The target is a serine acetyltransferase from Bacteroidia, possibly a single domain of it, an enzyme of cysteine biosynthesis. The site is a largely helical surface of aliphatic and aromatic side chains, with lysine and arginine among them.

Target sequence: MHTKEDKYIRFIRLYCKLFSWRVTKPIAKTLYWLNRLVFSCDIPCSVKIGKNLHLPHFGLGVVVHPRTIIGNNVKIYQQVTIGVRKPGISSTISIGNDVILGAGCKILGCGEMSIGNNVKVGANSVVLHSVPDNVTVTGIPAKIVEK

Starting design, a 69-residue minibinder: PIEIVIEALEILIELIQNQDSNIQVIIIIKILIIIVKKLLKSDIDEEDKKKLEKLLEKLEKLEEAFEEE

Computed backbone of the complex, before any changes:
């Protein structure tokens, strides 16, 4: 078996899929709220999730902005926030492929924001701007760290 | 899409049974029982009905087990 998706991730995909149909949208929202109550993980039904997402600790304390697109092979550690800095500005946050979001980091968009492919975001870092491919960023505010 | 709803419920119930007992989990089990009972009253085929009846039995056993603690 090449890859078997974790059952928790499968559950999240299913309630996101149910959200796409008008008839099942109320059920999707209920499952989303049950997910928050059981696991304290806030991944809205509208989030687009690529292949092979990993959520250590059932995504404990993870909060994801509704207009988020997550690429393939992404790992999101506990207590990560993918959010926005300014209310009233329509924001879309894109997470590339092969990304690691370290525990407790904050990705805070303002308008269109992207985290590139093969990026590592250090634990407890605060990312305020788009990040290019193939870098590691750490700190508050997060800066590129080359080694 | 009732088949997708049933699969999502099956997975959630499996994940819940592996949780430690606490008041929040018991409340969620009671909510799930209500949801499954409502689905059983809807116009569904016999295969889906059997799956939902099995889930209801599992939920009721979990409710009893968690409340006995």
């Amino acid at each position: 078996m090449h890859t078997k998706e974790d059952k928790y991730i499968r559950f999240i995909r299913l309630y996101c899929k149910l959200f796409s149909w008008r008839v099942t949208k109320p059920i999707a929202k209920t499952l989303y709220w049950l997910n928050r109550l059981v696991f304290s993980c806030d991944i809205p039904c509208s989030v687009k999730i690529g292949k092979n997402l990993h959520l250590p600790h059932f995504g404990l304390g993870v909060v994801v902005h509704p207009r988020t697109i997550i690429g393939n092979n992404v790992k999101i550690y506990q207590q990560v926030t993918i959010g926005v800095r300014k209310p009233g500005i329509s924001s879309t946050i894109s997470i590339g492929n092969d990304v690691i979001l370290g525990a407790g980091c904050k990705i805070l968009g303002c308008g269109e924001m992207s985290i590139g492919n093969n990026v590592k975001v250090g634990a407890n870092s605060v990312v305020l701007h788009s990040v290019p491919d193939n870098v590691t960023v750490t700190g508050i505010p997060a800066k590129i760290v080359e080694k | 899409p009732i088949e997708i709803v049933i699969e999502a419920l099956e997975i959630l119930i499996e994940l819940i049974q592996n949780q430690d007992s606490n008041i929040q989990v018991i409340i969620i089990i009671k909510i799930l029982i209500i949801i499954v009972k409502k689905l059983l009253k809807s116009d569904i085929d016999e295969e889906d009905k059997k799956k939902l009846e099995k889930l209801l039995e599992k939920l009721e056993k979990l409710e009893e087990a968690f409340e006995e603690e």

The binder meets the site with its first two helices. All structures and effects here come from comparing computed models, and none is measured. Changed residues are always the binder's, and the residues they touch are the target's. Each variant is built on the running best, initially the starting design.

The first variant has aspartate in place of Glu7 and lysine in place of Glu14, both on the first helix. Glu7 forms a salt bridge with Arg10 and lies against Leu14, while Glu14 pairs with Lys7. This binder should bind less avidly than the running best. Both salt bridges disappear, probably because aspartate is too short to reach and lysine repels the target's lysine.

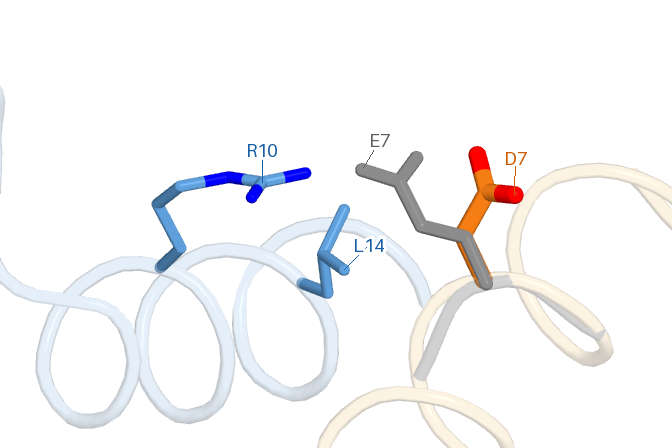
Aspartate in place of Glu7 beside the target's Arg10 and Leu14, with the old side chain gray, the new one orange and target residues blue. Only one of the repeated predictions is pictured each time, with dashes for its possible hydrogen bonds; some don't hold up in repeat predictions, and the text doesn't count them.

Next come arginine in place of Glu7, the partner of Arg10, and methionine in place of Ile11, which rests on Lys7, Arg10 and Phe11. Incorporating them is predicted to reduce affinity sharply. Met11 trades Lys7 for Leu14, and Arg7 keeps Leu14 but loses the salt bridge. Facing one arginine with another is a likely cost.

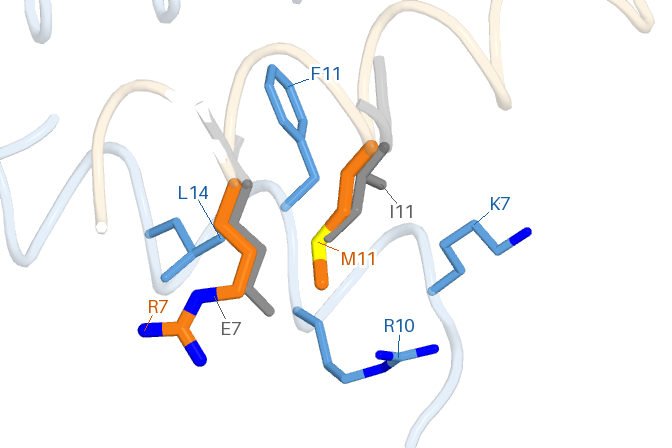
Methionine in place of Ile11 and arginine in place of Glu7, with the target's Lys7, Arg10, Phe11 and Leu14.

Another variant puts asparagine in place of Pro1 and phenylalanine in place of both Leu15 and Leu32. Pro1 touches Trp21, Leu15 touches Tyr8 and Phe39, and Leu32 touches Leu34. The changes leave the modelled hold on the target far looser. No reliable pose emerges, so crowding by the new rings is only a guess.

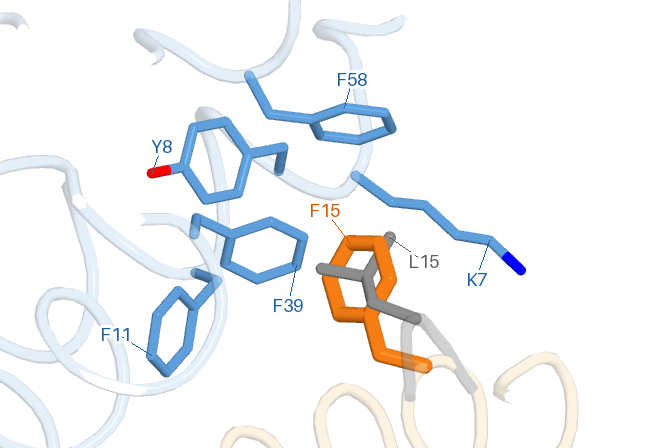
Phenylalanine in place of Leu15, with the target's Tyr8, Phe11 and Phe39.

Methionine in place of Glu7 is paired with serine in place of Ile35, a second-helix residue that grazes Thr30. The computed result is much worse binding. Met7 keeps Leu14 but cannot form the bridge to Arg10, Ser35 has no lasting contact, and the binder's Ile31 leaves Leu34. Losses on both helices may add up.

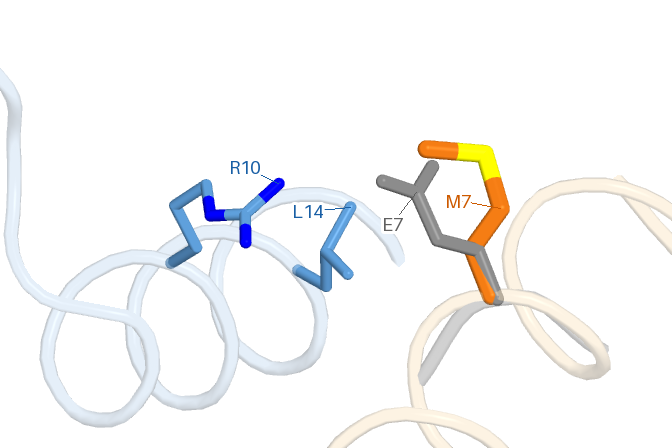
Methionine in place of Glu7, with the target's Arg10 and Leu14.

Histidine in place of Glu7 comes with leucine in place of Val5, which sits against Leu18 and Ile27. The prediction is a regression from the running best. Leu5 keeps both partners and His7 still touches Leu14, making the missing Arg10 salt bridge the likelier cause.

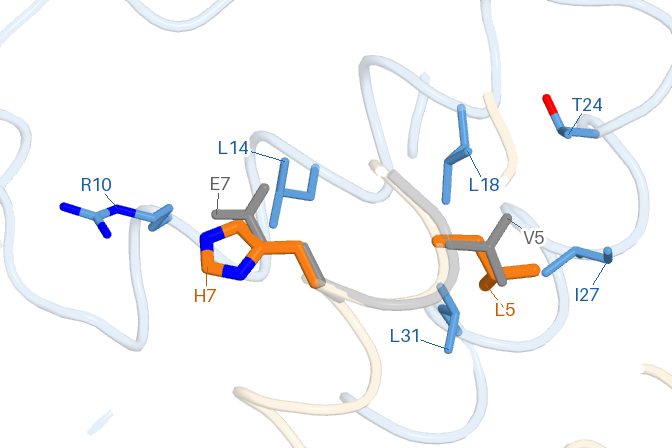
Leucine in place of Val5 and histidine in place of Glu7, with the target's Arg10, Leu14, Leu18 and Ile27.

The next variant has glutamine in place of Pro1, aspartate in place of Glu7 and tryptophan in place of Leu9. The first two old residues engage Trp21 and Arg10, while Leu9 just brushes Leu31. It is expected to bind far more loosely. The model finds no convincing placement, so the contacts cannot say which change matters.

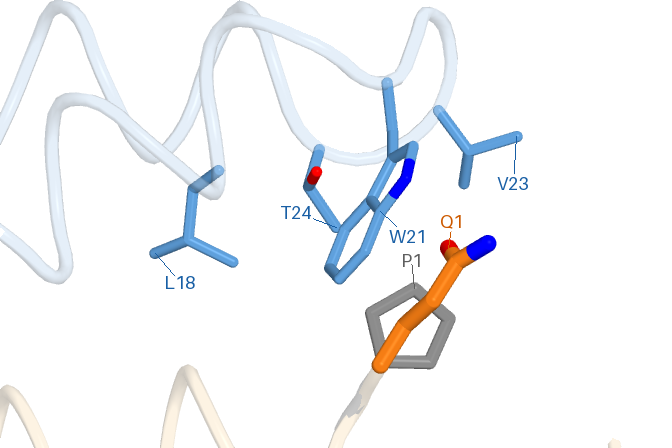
Glutamine in place of Pro1, with the target's Leu18, Trp21 and Thr24.

Phenylalanine goes in place of Leu12, a first-helix residue lying against Phe11 and Leu34, and glutamine in place of Ile23, which has no steady contact. This binder should bind more avidly, and it becomes the running best. Phe12 keeps both partners and adds Val38, although the binder's Ile28 leaves Leu37 and its Ile31 and Leu32 leave Leu34. The ring plausibly fills this hydrophobic patch better, but Gln23 may contribute too.

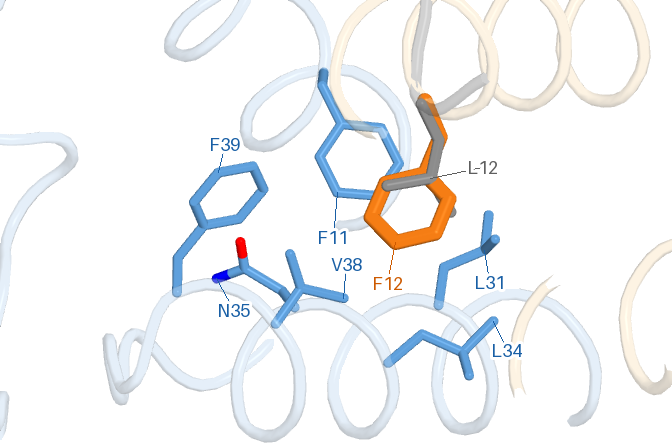
Phenylalanine in place of Leu12, with the target's Phe11, Leu34, Val38 and Phe39.

Then come glutamate in place of Ile4, valine in place of Ile11 and lysine in place of Glu47. Ile4 covers Leu14, Lys17, Leu18 and Trp21, Ile11 touches Lys7, Arg10 and Phe11, and Glu47 lies off the interface on the third helix. Incorporating them is predicted to leave affinity about the same, and they are not kept. Glu4 loses both leucines and Val11 loses Arg10, perhaps offset by a new salt bridge from Glu4 to Lys17.

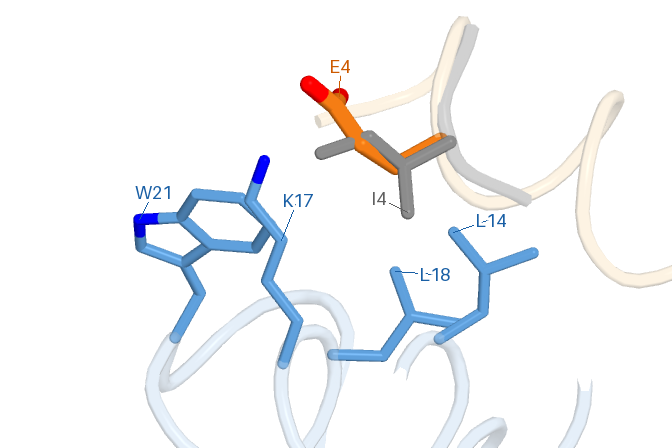
Glutamate in place of Ile4, with the target's Leu14, Lys17, Leu18 and Trp21.

A further variant has tryptophan in place of Pro1, serine in place of Ala8 and valine in place of Ile35. Here Pro1 touches Trp21 and Thr24, Ala8 sits on Leu14, and Ile35 grazes Thr30. The modelled hold becomes much looser. Trp1 keeps its partners, Val35 loses contact, and Ser8 only skims Phe11, Leu14, Leu18 and Leu31. A hydroxyl may be unwelcome among such nonpolar neighbors.

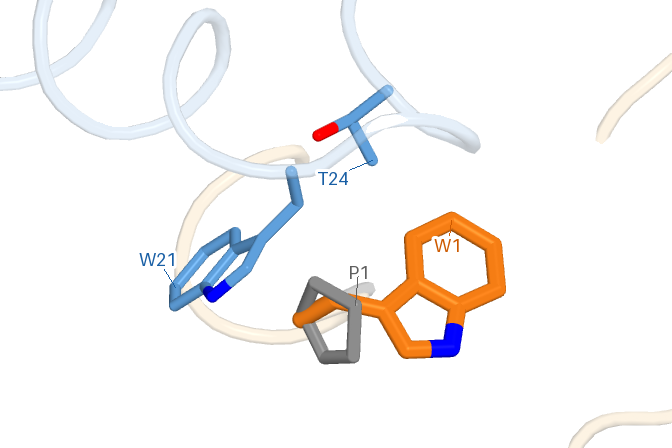
Tryptophan in place of Pro1, with the target's Trp21 and Thr24.

Threonine in place of Ile13, alanine in place of Ile28 and methionine in place of Ile35 are tried together. Ile13 has no steady contact, Ile28 presses on Leu34 and Val38, and Ile35 barely reaches Thr30. The variant is computed to bind far better, and all three changes carry forward. Met35 settles on Thr30 and Leu31, while Ala28 touches the target only lightly. The binder's Phe12 and Gln19 gain Phe39, Gln19 giving up Val38, and its Leu15 gains Phe11. Less bulk at 28 and more reach at 35 may let the helices seat better, though neither change is isolated.

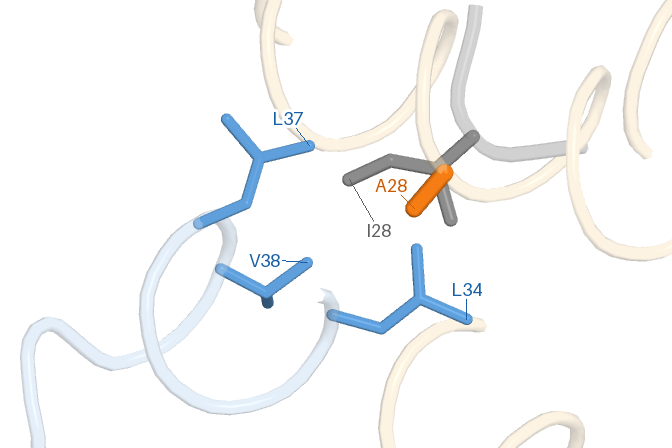
Alanine in place of Ile28, with the target's Leu34, Leu37 and Val38.

Aspartate in place of Leu9, which brushes Leu31, joins asparagine in place of the binder's Ile31, which in this design rests on Leu34. The prediction is a large regression from the running best. There is no trustworthy pose, but a charge beside the target's leucines could be costly.

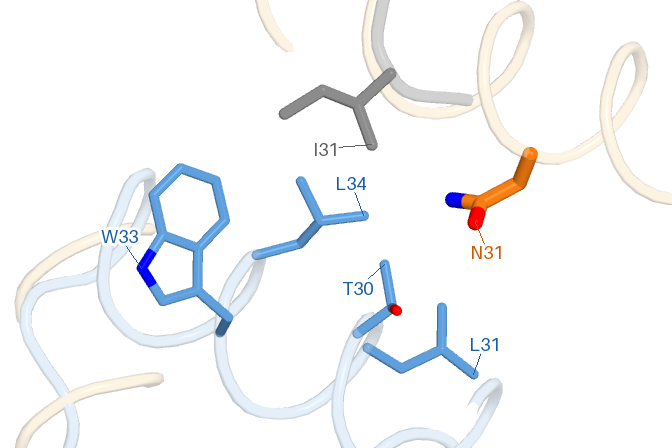
Asparagine in place of Ile31, overlaid on the earlier design's pose, with the target's Thr30, Trp33 and Leu34.

Next are tryptophan in place of Val5, phenylalanine in place of Ile11 and valine in place of Leu32. The old residues touch, respectively, Leu18 and Ile27, the group around Phe11, and Leu34. This binder is expected to bind much more loosely. Its placement is uncertain, and the two large rings may simply not fit.

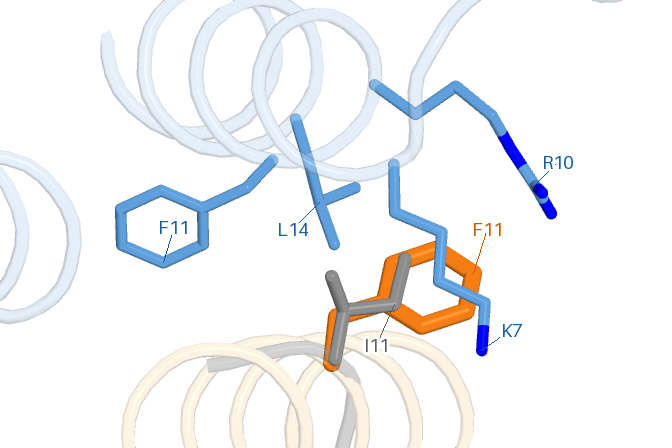
Phenylalanine in place of Ile11, with the target's Lys7, Arg10, Phe11 and Leu14.

Another variant has lysine in place of Ala8, leucine in place of Glu14 and methionine in place of Leu39. Ala8 sits on Leu14, Glu14 pairs with Lys7, and Leu39 has no steady contact. It should bind far less avidly than the running best. No dependable pose is found. Lysine may be too long and charged for alanine's spot, and leucine cannot form a salt bridge.

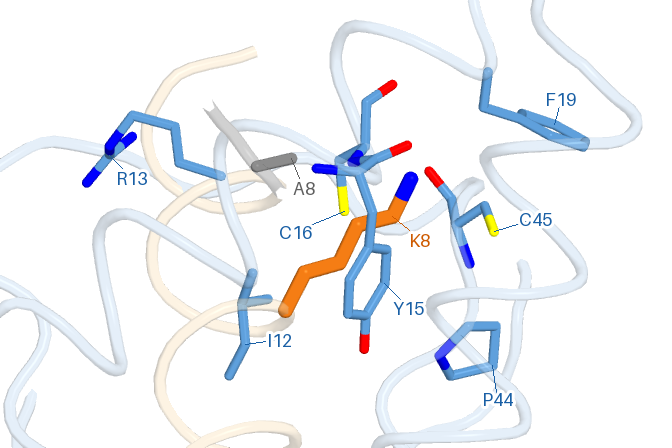
Lysine in place of Ala8, overlaid on the earlier design's pose, with the target's Ile12, Arg13, Tyr15 and Cys16.

On the second helix, asparagine goes in place of Gln24, which touches Leu37, and threonine in place of Ile31, which touches Leu34. Incorporating them is predicted to make little difference to affinity, so the running best stands. Both contacts survive, and Asn24 adds a hydrogen bond to the backbone of Leu37. Threonine's methyl group may supply enough of isoleucine's packing.

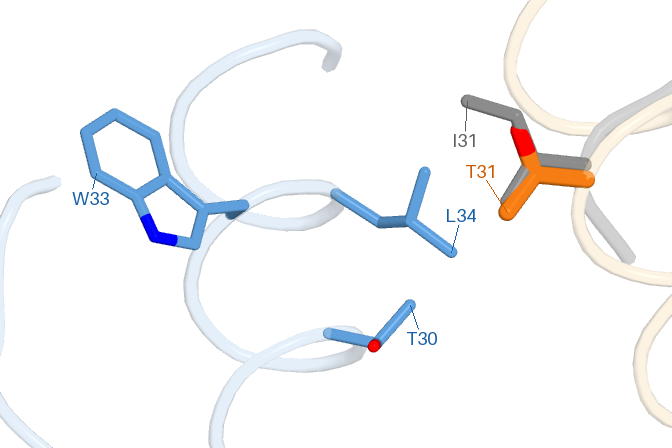
Threonine in place of Ile31, with the target's Thr30, Trp33 and Leu34.

Leucine is then put in place of both Ala28, lightly touching Leu34, Leu37 and Val38, and Met35, lying on Thr30 and Leu31. The modelled hold is left far looser. Leu28 meets Val38, but Leu35 has no steady partner, and the binder's Phe12 and Gln19 lose Phe39. This supports the idea that small size at 28, reach at 35, or both help seat the binder.

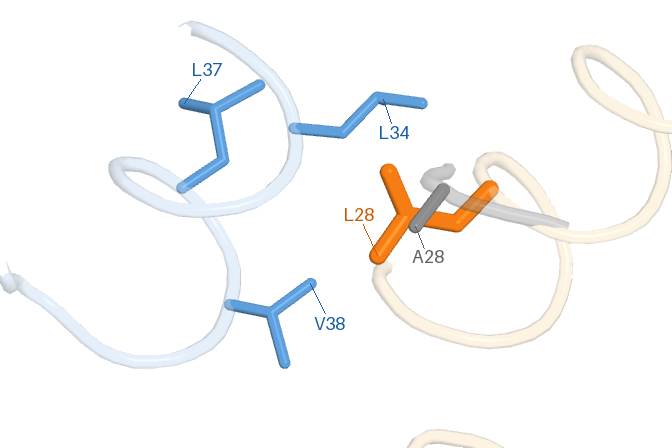
Leucine in place of Ala28, with the target's Leu34, Leu37 and Val38.

Serine in place of Pro1, methionine in place of Phe12 and arginine in place of Lys50 follow. Pro1 touches Trp21, Phe12 spans Phe11, Leu34, Val38 and Phe39, and Lys50 is off the interface. The variant is computed to bind about as well as the running best, which stays. Ser1 only skims Leu18 and Trp21, while Met12 keeps every partner but Val38, suggesting that position 12 need not be aromatic.

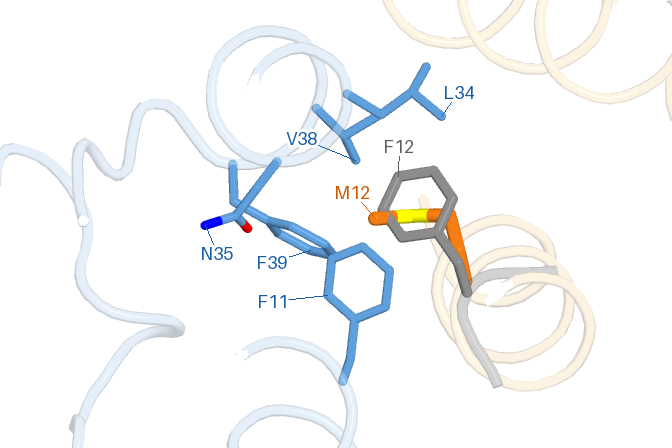
Methionine in place of Phe12, with the target's Phe11, Leu34, Val38 and Phe39.

Leucine in place of Ile4, which covers Leu14, Lys17, Leu18 and Trp21, is combined with threonine in place of Ile31, the neighbor of Leu34. The prediction is essentially no change, and neither is kept. Leu4 loses only Leu18 and Thr31 still meets Leu34, so most of the packing appears preserved.

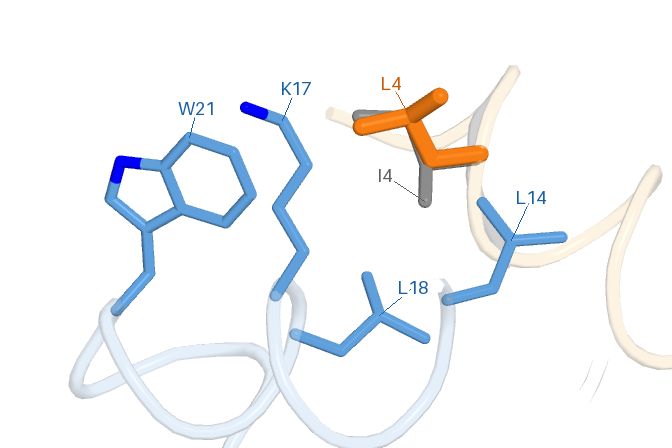
Leucine in place of Ile4, with the target's Leu14, Lys17, Leu18 and Trp21.

The best design overall carries Phe12, Thr13, Gln23, Ala28 and Met35. It has a confidently modelled interface and is predicted to bind far better than the starting design.

Final sequence: PIEIVIEALEIFTELIQNQDSNQQVIIAIKILIIMVKKLLKSDIDEEDKKKLEKLLEKLEKLEEAFEEE

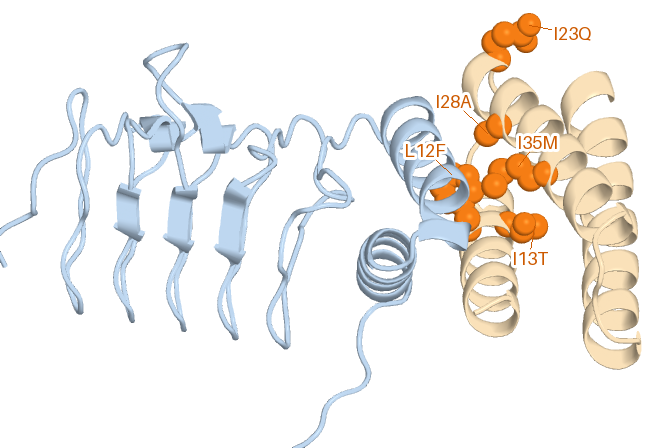
The final complex, with the target pale blue, the binder pale orange and side chains that differ from the start as orange spheres.

The predictions favor a first helix that combines hydrophobic packing with two glutamates, Glu7 facing the target's Arg10 and Glu14 facing its Lys7. Every variant replacing either fares worse, though always alongside other changes. Between and around them, the models prefer alanine at binder position 8, modest aliphatic side chains at 5, 11 and 15, and phenylalanine or methionine at 12, against the target's Phe11, Leu34 and Phe39.

On the second helix, they favor a small residue at 28 together with methionine at 35, which reaches the target's Thr30 and Leu31. Binder position 4 tolerates leucine or glutamate, and 31 tolerates threonine. The changes to avoid, judging from variants with several at once, are aromatic rings at 5, 11 or 15, polar or charged side chains at 8 or 9, and shorter side chains at 35.